# Nanobody substitutions against a Vibrio AlpA family protein

The starting design is a 119-residue nanobody (VHH) that sets its CDR loops against two helices of an AlpA family phage regulatory protein from Vibrio, with its framework along the target's C-terminal tail.

Target: MHTLVNKPFDRLLTVKEVSAIMGRSPKTLWRWWKVEKRFPVPIKSRNRALGWRESQIEHFLSQHSSD

Starting design: QVQLQESGGGLVQAGGSLRLSCAASGSISDMIFIGWYRQAPGKLRELVAAIILAWFDVYADSVKGRFTISRDNAKNTVYLQMNSLKAEDTAVYYCNARGSSGEEVERYWGQGTQVTVSS

This is the structural model for those sequences.
Amino acid sequence: MHTLVNKPFDRLLTVKEVSAIMGRSPKTLWRWWKVEKRFPVPIKSRNRALGWRESQIEHFLSQHSSD
Amino acid sequence: QVQLQESGGGLVQAGGSLRLSCAASGSISDMIFIGWYRQAPGKLRELVAAIILAWFDVYADSVKGRFTISRDNAKNTVYLQMNSLKAEDTAVYYCNARGSSGEEVERYWGQGTQVTVSS
Repeated sequence: MHTLVNKPFDRLLTVKEVSAIMGRSPKTLWRWWKVEKRFPVPIKSRNRALGWRESQIEHFLSQHSSD
Repeated sequence: QVQLQESGGGLVQAGGSLRLSCAASGSISDMIFIGWYRQAPGKLRELVAAIILAWFDVYADSVKGRFTISRDNAKNTVYLQMNSLKAEDTAVYYCNARGSSGEEVERYWGQGTQVTVSS
């Protein structure tokens, strides 16, 4: 219950921003999500991924420790 | 190219405190991710804490409330304050930074500093 209780917004991070935060290519993030089922479901519009919410990324990082 | 060097590791009794430092050879203010990982023998390297620009900080659930990450951009240094240390915190602690340069995400690692918590 850390930072999100006090934030006014849960900002949508683009695929590029998440790629940079995670240190992984967008292709790797899609593989984690689609194939390995171990990354949050992206926010999509008409079959196109827009990105992920800050809360999704924060939660993933707090739970998943492997580099 | 940024070089990272950790310091501040050592032997400490359970319940004690220790502060790690990560000195960078260049500016860290533009790094999208800067933080700490740790690796205990026989385990995978795990995230401990990180600063994500001005957007948010993240802490592993196992360290929330005990560890605090901070930075001093003027000194190009990131700190990890570790309080209420437990035996399970024993590991090599690595500083890690990720910046954007050109078309690829740059990733930088320090050499690591040993933290040993005795009971």

Numbering is sequential along each chain, not an antibody scheme. All structures and binding effects here are computed estimates that still await experimental testing.

At the first helix, binder Ile32, Ile52 and Trp55 meet target Ile21, and binder Arg98 hydrogen-bonds to the backbone of target Ile21 and Met22. Binder Phe56 and Val58 lie along the second helix, from target Glu54 to Ser62. Framework Tyr37, Arg45, Leu47 and Trp109 hold the tail at target Ser65 and Asp67. Each mutant is made from the baseline, the best design at that point.

## I32L/I52L/D57L

If I32L/I52L/D57L is applied to the binder, predicted binding goes down sharply. The baseline's Ile32 and Ile52 both rest on target Ile21, while its Asp57 only grazes the target. The mutant has no reliable pose, so contacts cannot show which leucine matters. The starting design remains the baseline.

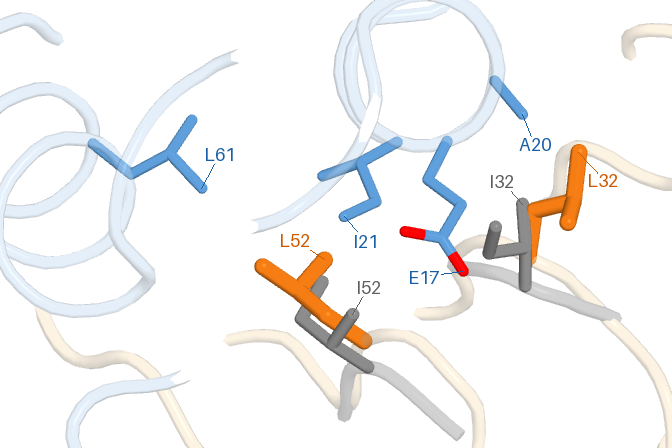
I32L and I52L overlaid on the baseline pose near target Ala20, Ile21 and Leu61, with old side chains gray, new ones orange and target residues blue. Here and below, any dashes link polar atoms that lie close in one sampled model; the text goes by what most predictions agree on, which may be fewer bonds.

## D57G/V58L

Put simply, D57G/V58L is expected to make the binder stick less tightly. Binder Val58 lies against target Glu58, Leu61 and Ser62. A longer leucine may crowd that helix, or glycine may loosen CDR2, but the mutant's placement is too uncertain to tell. Neither substitution is kept.

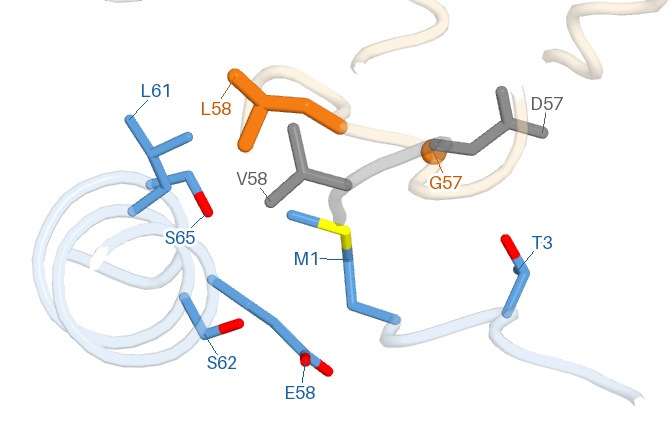
V58L and D57G beside target Glu58, Leu61, Ser62 and Ser65.

## I32W/V105L/R107D

Mutant I32W/V105L/R107D gives a large loss of predicted affinity. No dependable pose emerges. Tryptophan adds bulk where binder Ile32 meets target Ala20 and Ile21, and aspartate removes the like-charge pairing of binder Arg107 with target Arg24, but their separate effects are unknown. The baseline stands.

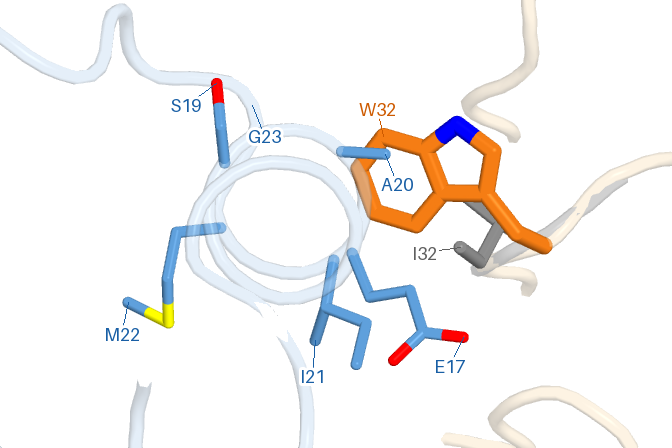
I32W superimposed on the baseline pose, near target Ala20, Ile21 and Met22.

## I32A/F56L/R98K

With I32A/F56L/R98K in place, predicted binding rises. Binder Ala32 still touches target Ala20 and Ile21, and binder Phe33 and Leu53 now reach Ile21 too. Binder Lys98 gives up arginine's backbone hydrogen bonds, lies along target Ile21 to Gly23, and forms a salt bridge with target Asp67, which binder Arg45 releases. Binder Leu56 covers less of the second helix than phenylalanine does.

Smaller side chains may let the loops settle around the first helix, though no one substitution can take the credit. This mutant becomes the baseline.

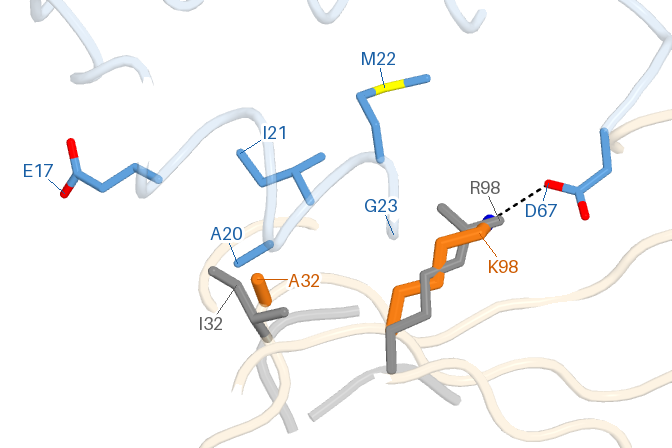
R98K and I32A with target Ala20, Ile21, Met22, Gly23 and Asp67.

## A32R/K98P

After A32R/K98P, predicted affinity is much lower. The mutant cannot be placed with confidence. Proline cannot reproduce binder Lys98's salt bridge to target Asp67, and arginine puts a long, charged side chain where binder Ala32 meets nonpolar target Ala20 and Ile21. Either could be costly, and both are dropped.

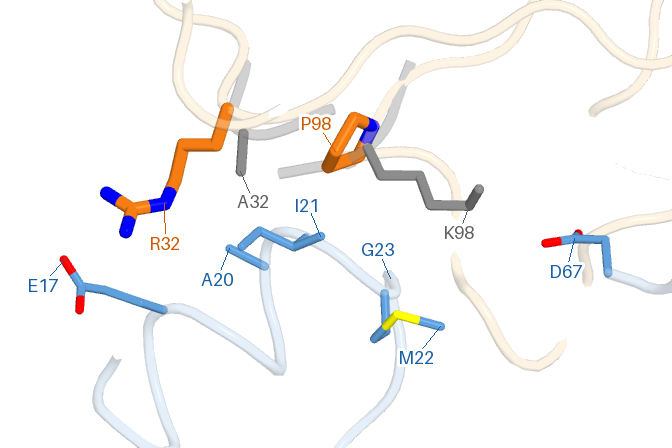
K98P and A32R laid onto the baseline pose beside target Ala20, Ile21 and Asp67.

## D57L/K98R/R107N

For D57L/K98R/R107N, computed affinity falls relative to the baseline. Binder Arg98 regains a hydrogen bond to the backbone of target Ile21 but lacks lysine's salt bridge to target Asp67, and binder Trp109 loses Asp67 as well. Binder Asn107 only brushes target Gly23 and Arg24, and Leu57 stays peripheral. A looser hold on the tail may contribute. The baseline is unchanged.

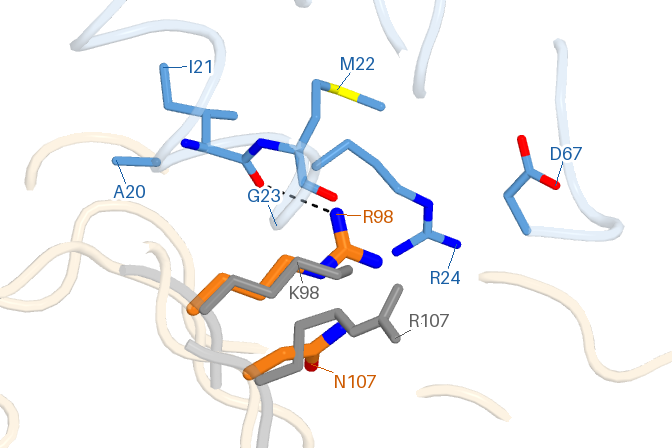
K98R and R107N near target Ile21, Gly23, Arg24 and Asp67.

## A32S/L56P/V105T

If A32S/L56P/V105T is applied, modelled binding drops steeply. No trustworthy pose is found. Hydroxyls replace nonpolar groups where binder Ala32 meets target Ile21 and binder Val105 meets target Ser19, Gly23 and Arg24. Proline may also distort CDR2 beside target Glu58. The cause is unresolved, and the mutant is set aside.

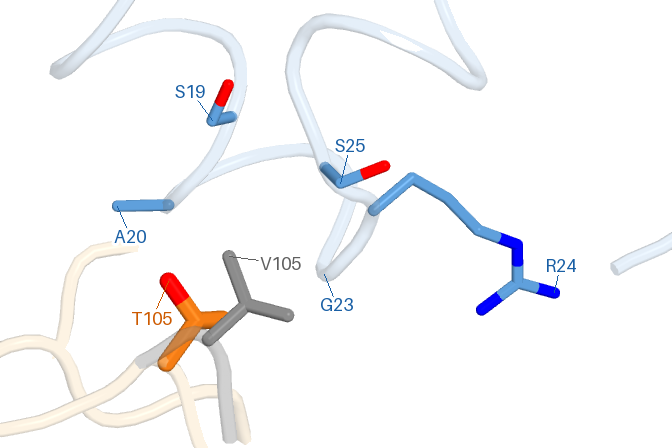
V105T overlaid on the baseline pose next to target Ser19, Gly23 and Arg24.

## I52W/G102N

Put simply, I52W/G102N is predicted to make the binder stick far less tightly. Binder Ile52 spans target Ile21 and Leu61, whereas Gly102 hardly reaches target Lys16. Tryptophan may fit poorly between the helices, but without a credible pose this remains a guess. The baseline stays.

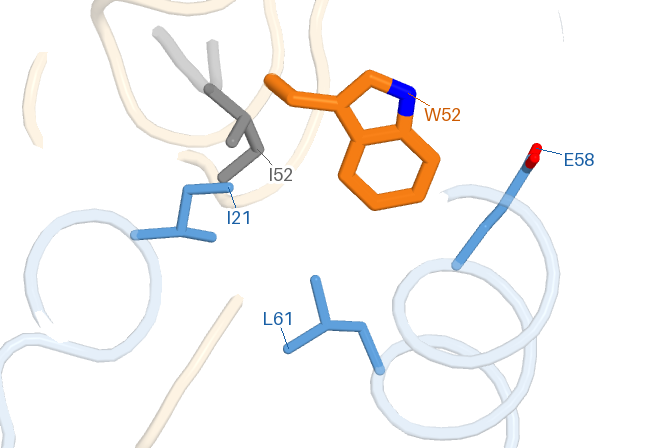
I52W with target Ile21, Glu58 and Leu61.

## W55Y/Y59F/S100T

Mutant W55Y/Y59F/S100T gives a gain in predicted affinity. In the baseline, binder Trp55 leans on target Lys7 and Glu54. Tyrosine keeps the Glu54 contact and hydrogen-bonds to both target Arg11 and Glu54, a pairing suited to a hydroxyl that can donate and accept. Binder Thr100 sits more firmly on target Ala20, Phe59 remains marginal, and binder Asp61 gains a backbone hydrogen bond with target Ser62.

Binder Leu56 loses target Glu58 and binder Arg107 eases off target Arg24, but the new contacts apparently outweigh these losses. All three substitutions enter the baseline.

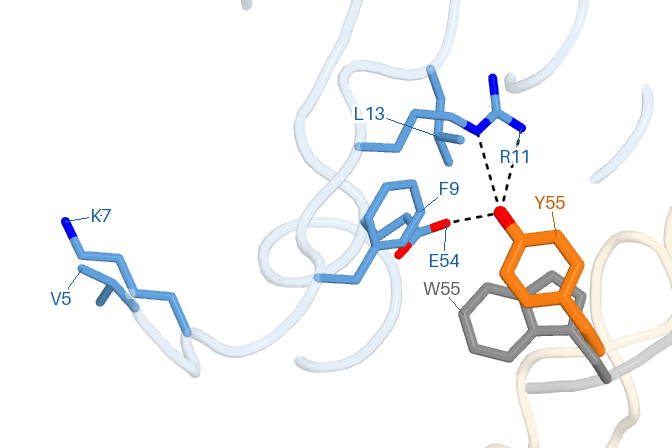
W55Y among target Lys7, Arg11, Leu13 and Glu54.

## L53G/Y55L/L56I

With L53G/Y55L/L56I in place, predicted binding falls a long way. The mutant's position on the target is uncertain. Glycine removes the binder side chain at 53 that rests on target Ile21, and leucine cannot make Tyr55's hydrogen bonds to target Arg11 and Glu54, so CDR2 plausibly loses support at both sites. Nothing is carried forward.

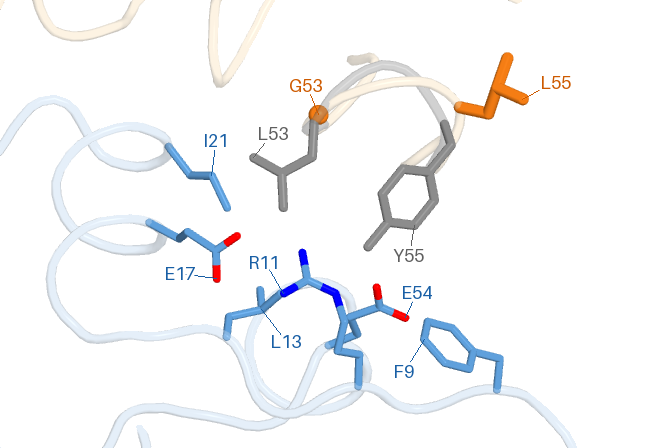
Y55L and L53G superimposed on the baseline pose, with target Arg11, Ile21 and Glu54.

## Y55R/R107N

After Y55R/R107N, computed affinity is lower. Binder Arg55 forms a salt bridge with target Glu54 but brings its positive charge close to target Arg11, so it probably suits this mixed-charge site less well than neutral tyrosine. Binder Asn107 makes little contact, and binder Leu47 and Asp61 lose backbone hydrogen bonds to target Ser65 and Ser62. The baseline holds.

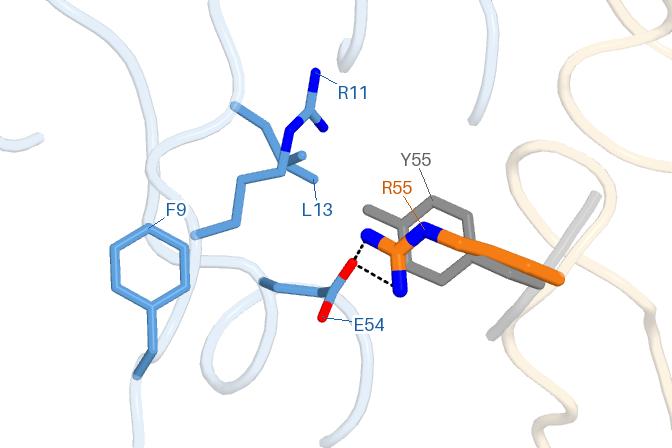
Y55R beside target Arg11 and Glu54.

## K98I/G99D

For K98I/G99D, predicted affinity falls far below the baseline. Binder Ile98 retains only target Gly23, losing Ile21, Met22 and the Asp67 salt bridge, while binder Asp99 finds no stable partner. Binder Ala32 and Phe33 come off target Ile21, and binder Tyr37 leaves target Asp67. New contacts to target Glu17 and Ser66 apparently do not compensate, and the mutant is discarded.

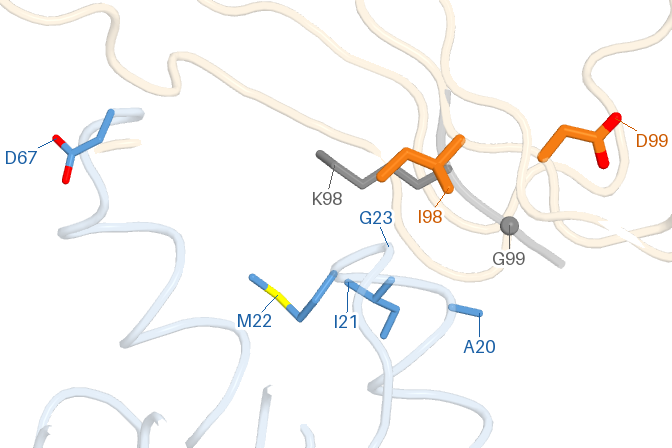
K98I and G99D near target Ala20, Ile21, Met22, Gly23 and Asp67.

## I52M/Y55L

If I52M/Y55L is applied, binding is expected to go down markedly. Binder Met52 keeps target Ile21 and trades target Leu61 for Ile57. Binder Leu55 makes no lasting contact, so the hydrogen bonds to target Arg11 and Glu54 disappear. That looks like the larger cost, although the substitutions are not tested apart. The baseline is retained.

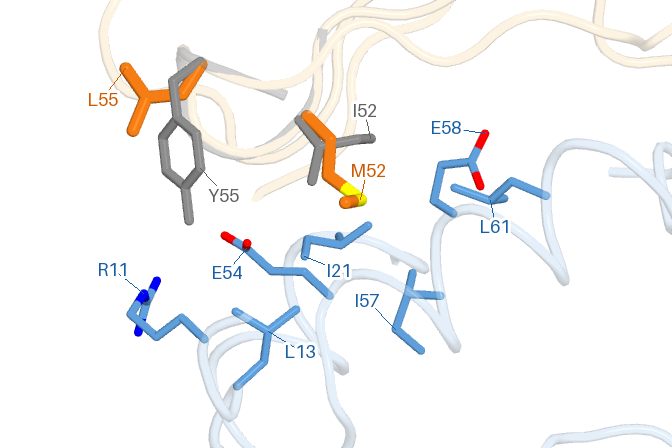
I52M and Y55L with target Arg11, Ile21, Glu54, Ile57 and Leu61.

## F33T/I52L

Put simply, F33T/I52L is predicted to make the binder stick more tightly. Binder Thr33 replaces phenylalanine's nonpolar contact on target Ile21 with a hydrogen bond to its backbone, plausibly satisfying an exposed group near the helix end. Binder Leu52 spans target Ile21 and Leu61 as isoleucine does, and binder Asp61 settles against target Ser62. The pair joins the baseline. I52L also appears in the much weaker-ranked first mutant, so its companions evidently matter.

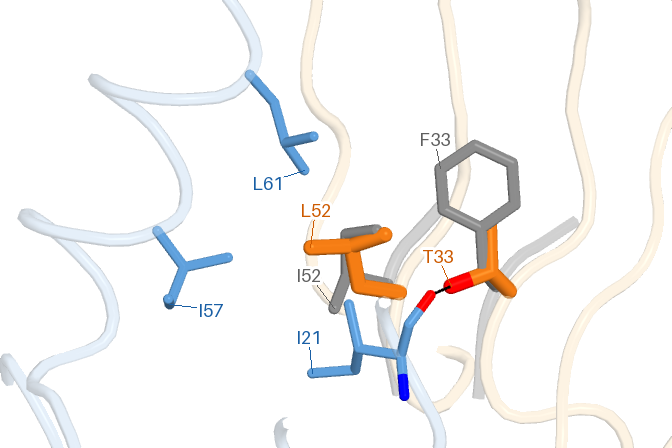
I52L and F33T beside target Ile21, Ile57 and Leu61.

## L53W/Y55R/R107Y

Mutant L53W/Y55R/R107Y gives a large loss of computed affinity. Binder Trp53 covers more of the first helix, adding target Glu17 and Ala20. However, binder Arg55 again pairs with target Glu54 while crowding the like-charged Arg11. In this baseline, binder Arg107 forms a salt bridge with target Asp67, which tyrosine cannot keep. The charge changes may outweigh the added coverage, and none of the substitutions is adopted.

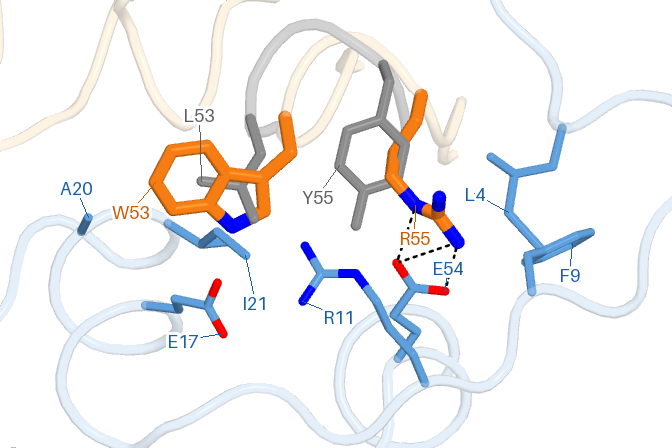
Y55R and L53W with target Arg11, Glu17, Ala20, Ile21 and Glu54.

## L52W/L56N/R107N

With L52W/L56N/R107N in place, predicted binding falls. Binder Trp52 reaches further along the second helix, adding target Glu54, Ile57 and Glu58, but binder Val58 loses Glu58 and binder Asp61 loses target Ser62. The larger ring may displace its neighbors. Binder Asn56 only skims target Glu54, and Asn107 forfeits the salt bridge to target Asp67. The baseline stays as it is.

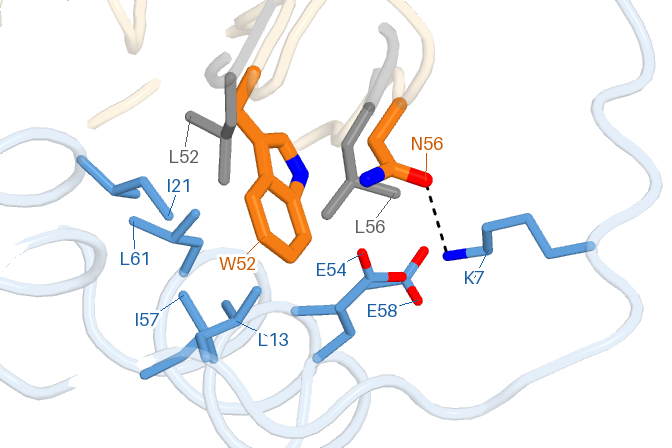
L52W and L56N near target Ile21, Glu54, Ile57, Glu58 and Leu61.

## Y55R/K98R/R107Q

After Y55R/K98R/R107Q, modelled affinity is far lower. The binder's salt bridges from positions 98 and 107 to target Asp67 both vanish, as does binder Tyr37's contact there. Binder Arg98 hydrogen-bonds to the backbone of target Ile21 instead, and binder Arg55 again sits near target Arg11. A released tail and charge repulsion could together explain the drop. The mutant is not kept.

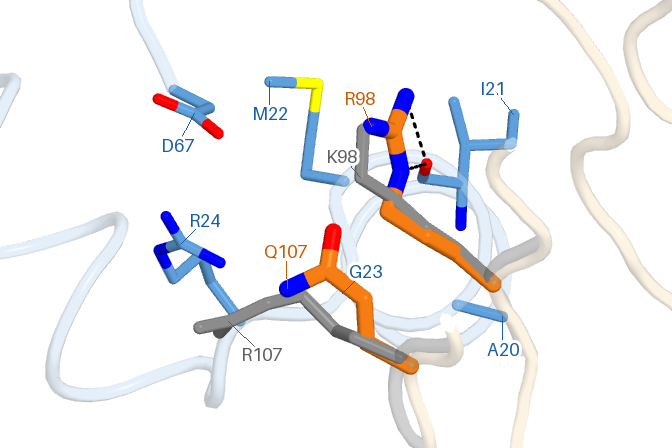
K98R and R107Q with target Ile21, Gly23, Arg24 and Asp67.

## I32A/F33T/I52L/W55Y/F56L/Y59F/R98K/S100T

The best design overall combines these substitutions. It is predicted to bind far better than the starting design, and its interface is modelled with confidence.

Final design: QVQLQESGGGLVQAGGSLRLSCAASGSISDMATIGWYRQAPGKLRELVAAILLAYLDVFADSVKGRFTISRDNAKNTVYLQMNSLKAEDTAVYYCNAKGTSGEEVERYWGQGTQVTVSS

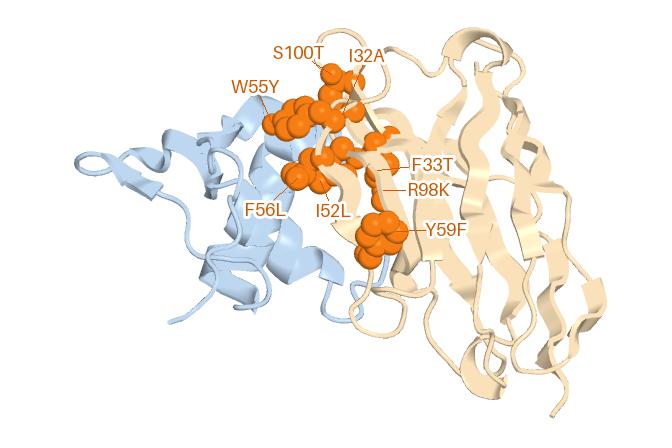
The final complex, with the target pale blue, the binder pale orange and side chains that differ from the start as orange spheres.

## What the target wants from a binder

Every mutant changes several positions, so these preferences are inferences from combinations.

Around target Ala20, Ile21 and Leu61, the predictions favor modest nonpolar side chains: binder Ala32, Leu52 and Leu53, with Leu56 and Val58 along the second helix. Small polar residues complete the patch, with binder Thr33 bonding to the backbone of target Ile21 and Thr100 resting on target Ala20. Every mutant that introduces tryptophan at 32, 52 or 53 ranks lower, even when it covers more surface.

At target Arg11 and Glu54, the predictions favor tyrosine at binder position 55, which hydrogen-bonds to both charges. Leucine offers no such bonds, and arginine attracts one partner while repelling the other.

At target Asp67, they favor binder Lys98 and Arg107, backed by framework Tyr37, Arg45 and Trp109. Arg107 lies close to target Arg24, yet every mutant that replaces it ranks lower. The predictions also favor keeping the backbone hydrogen bonds from binder Leu47 and Asp61 to target Ser65 and Ser62, and avoiding proline at binder positions 56 and 98.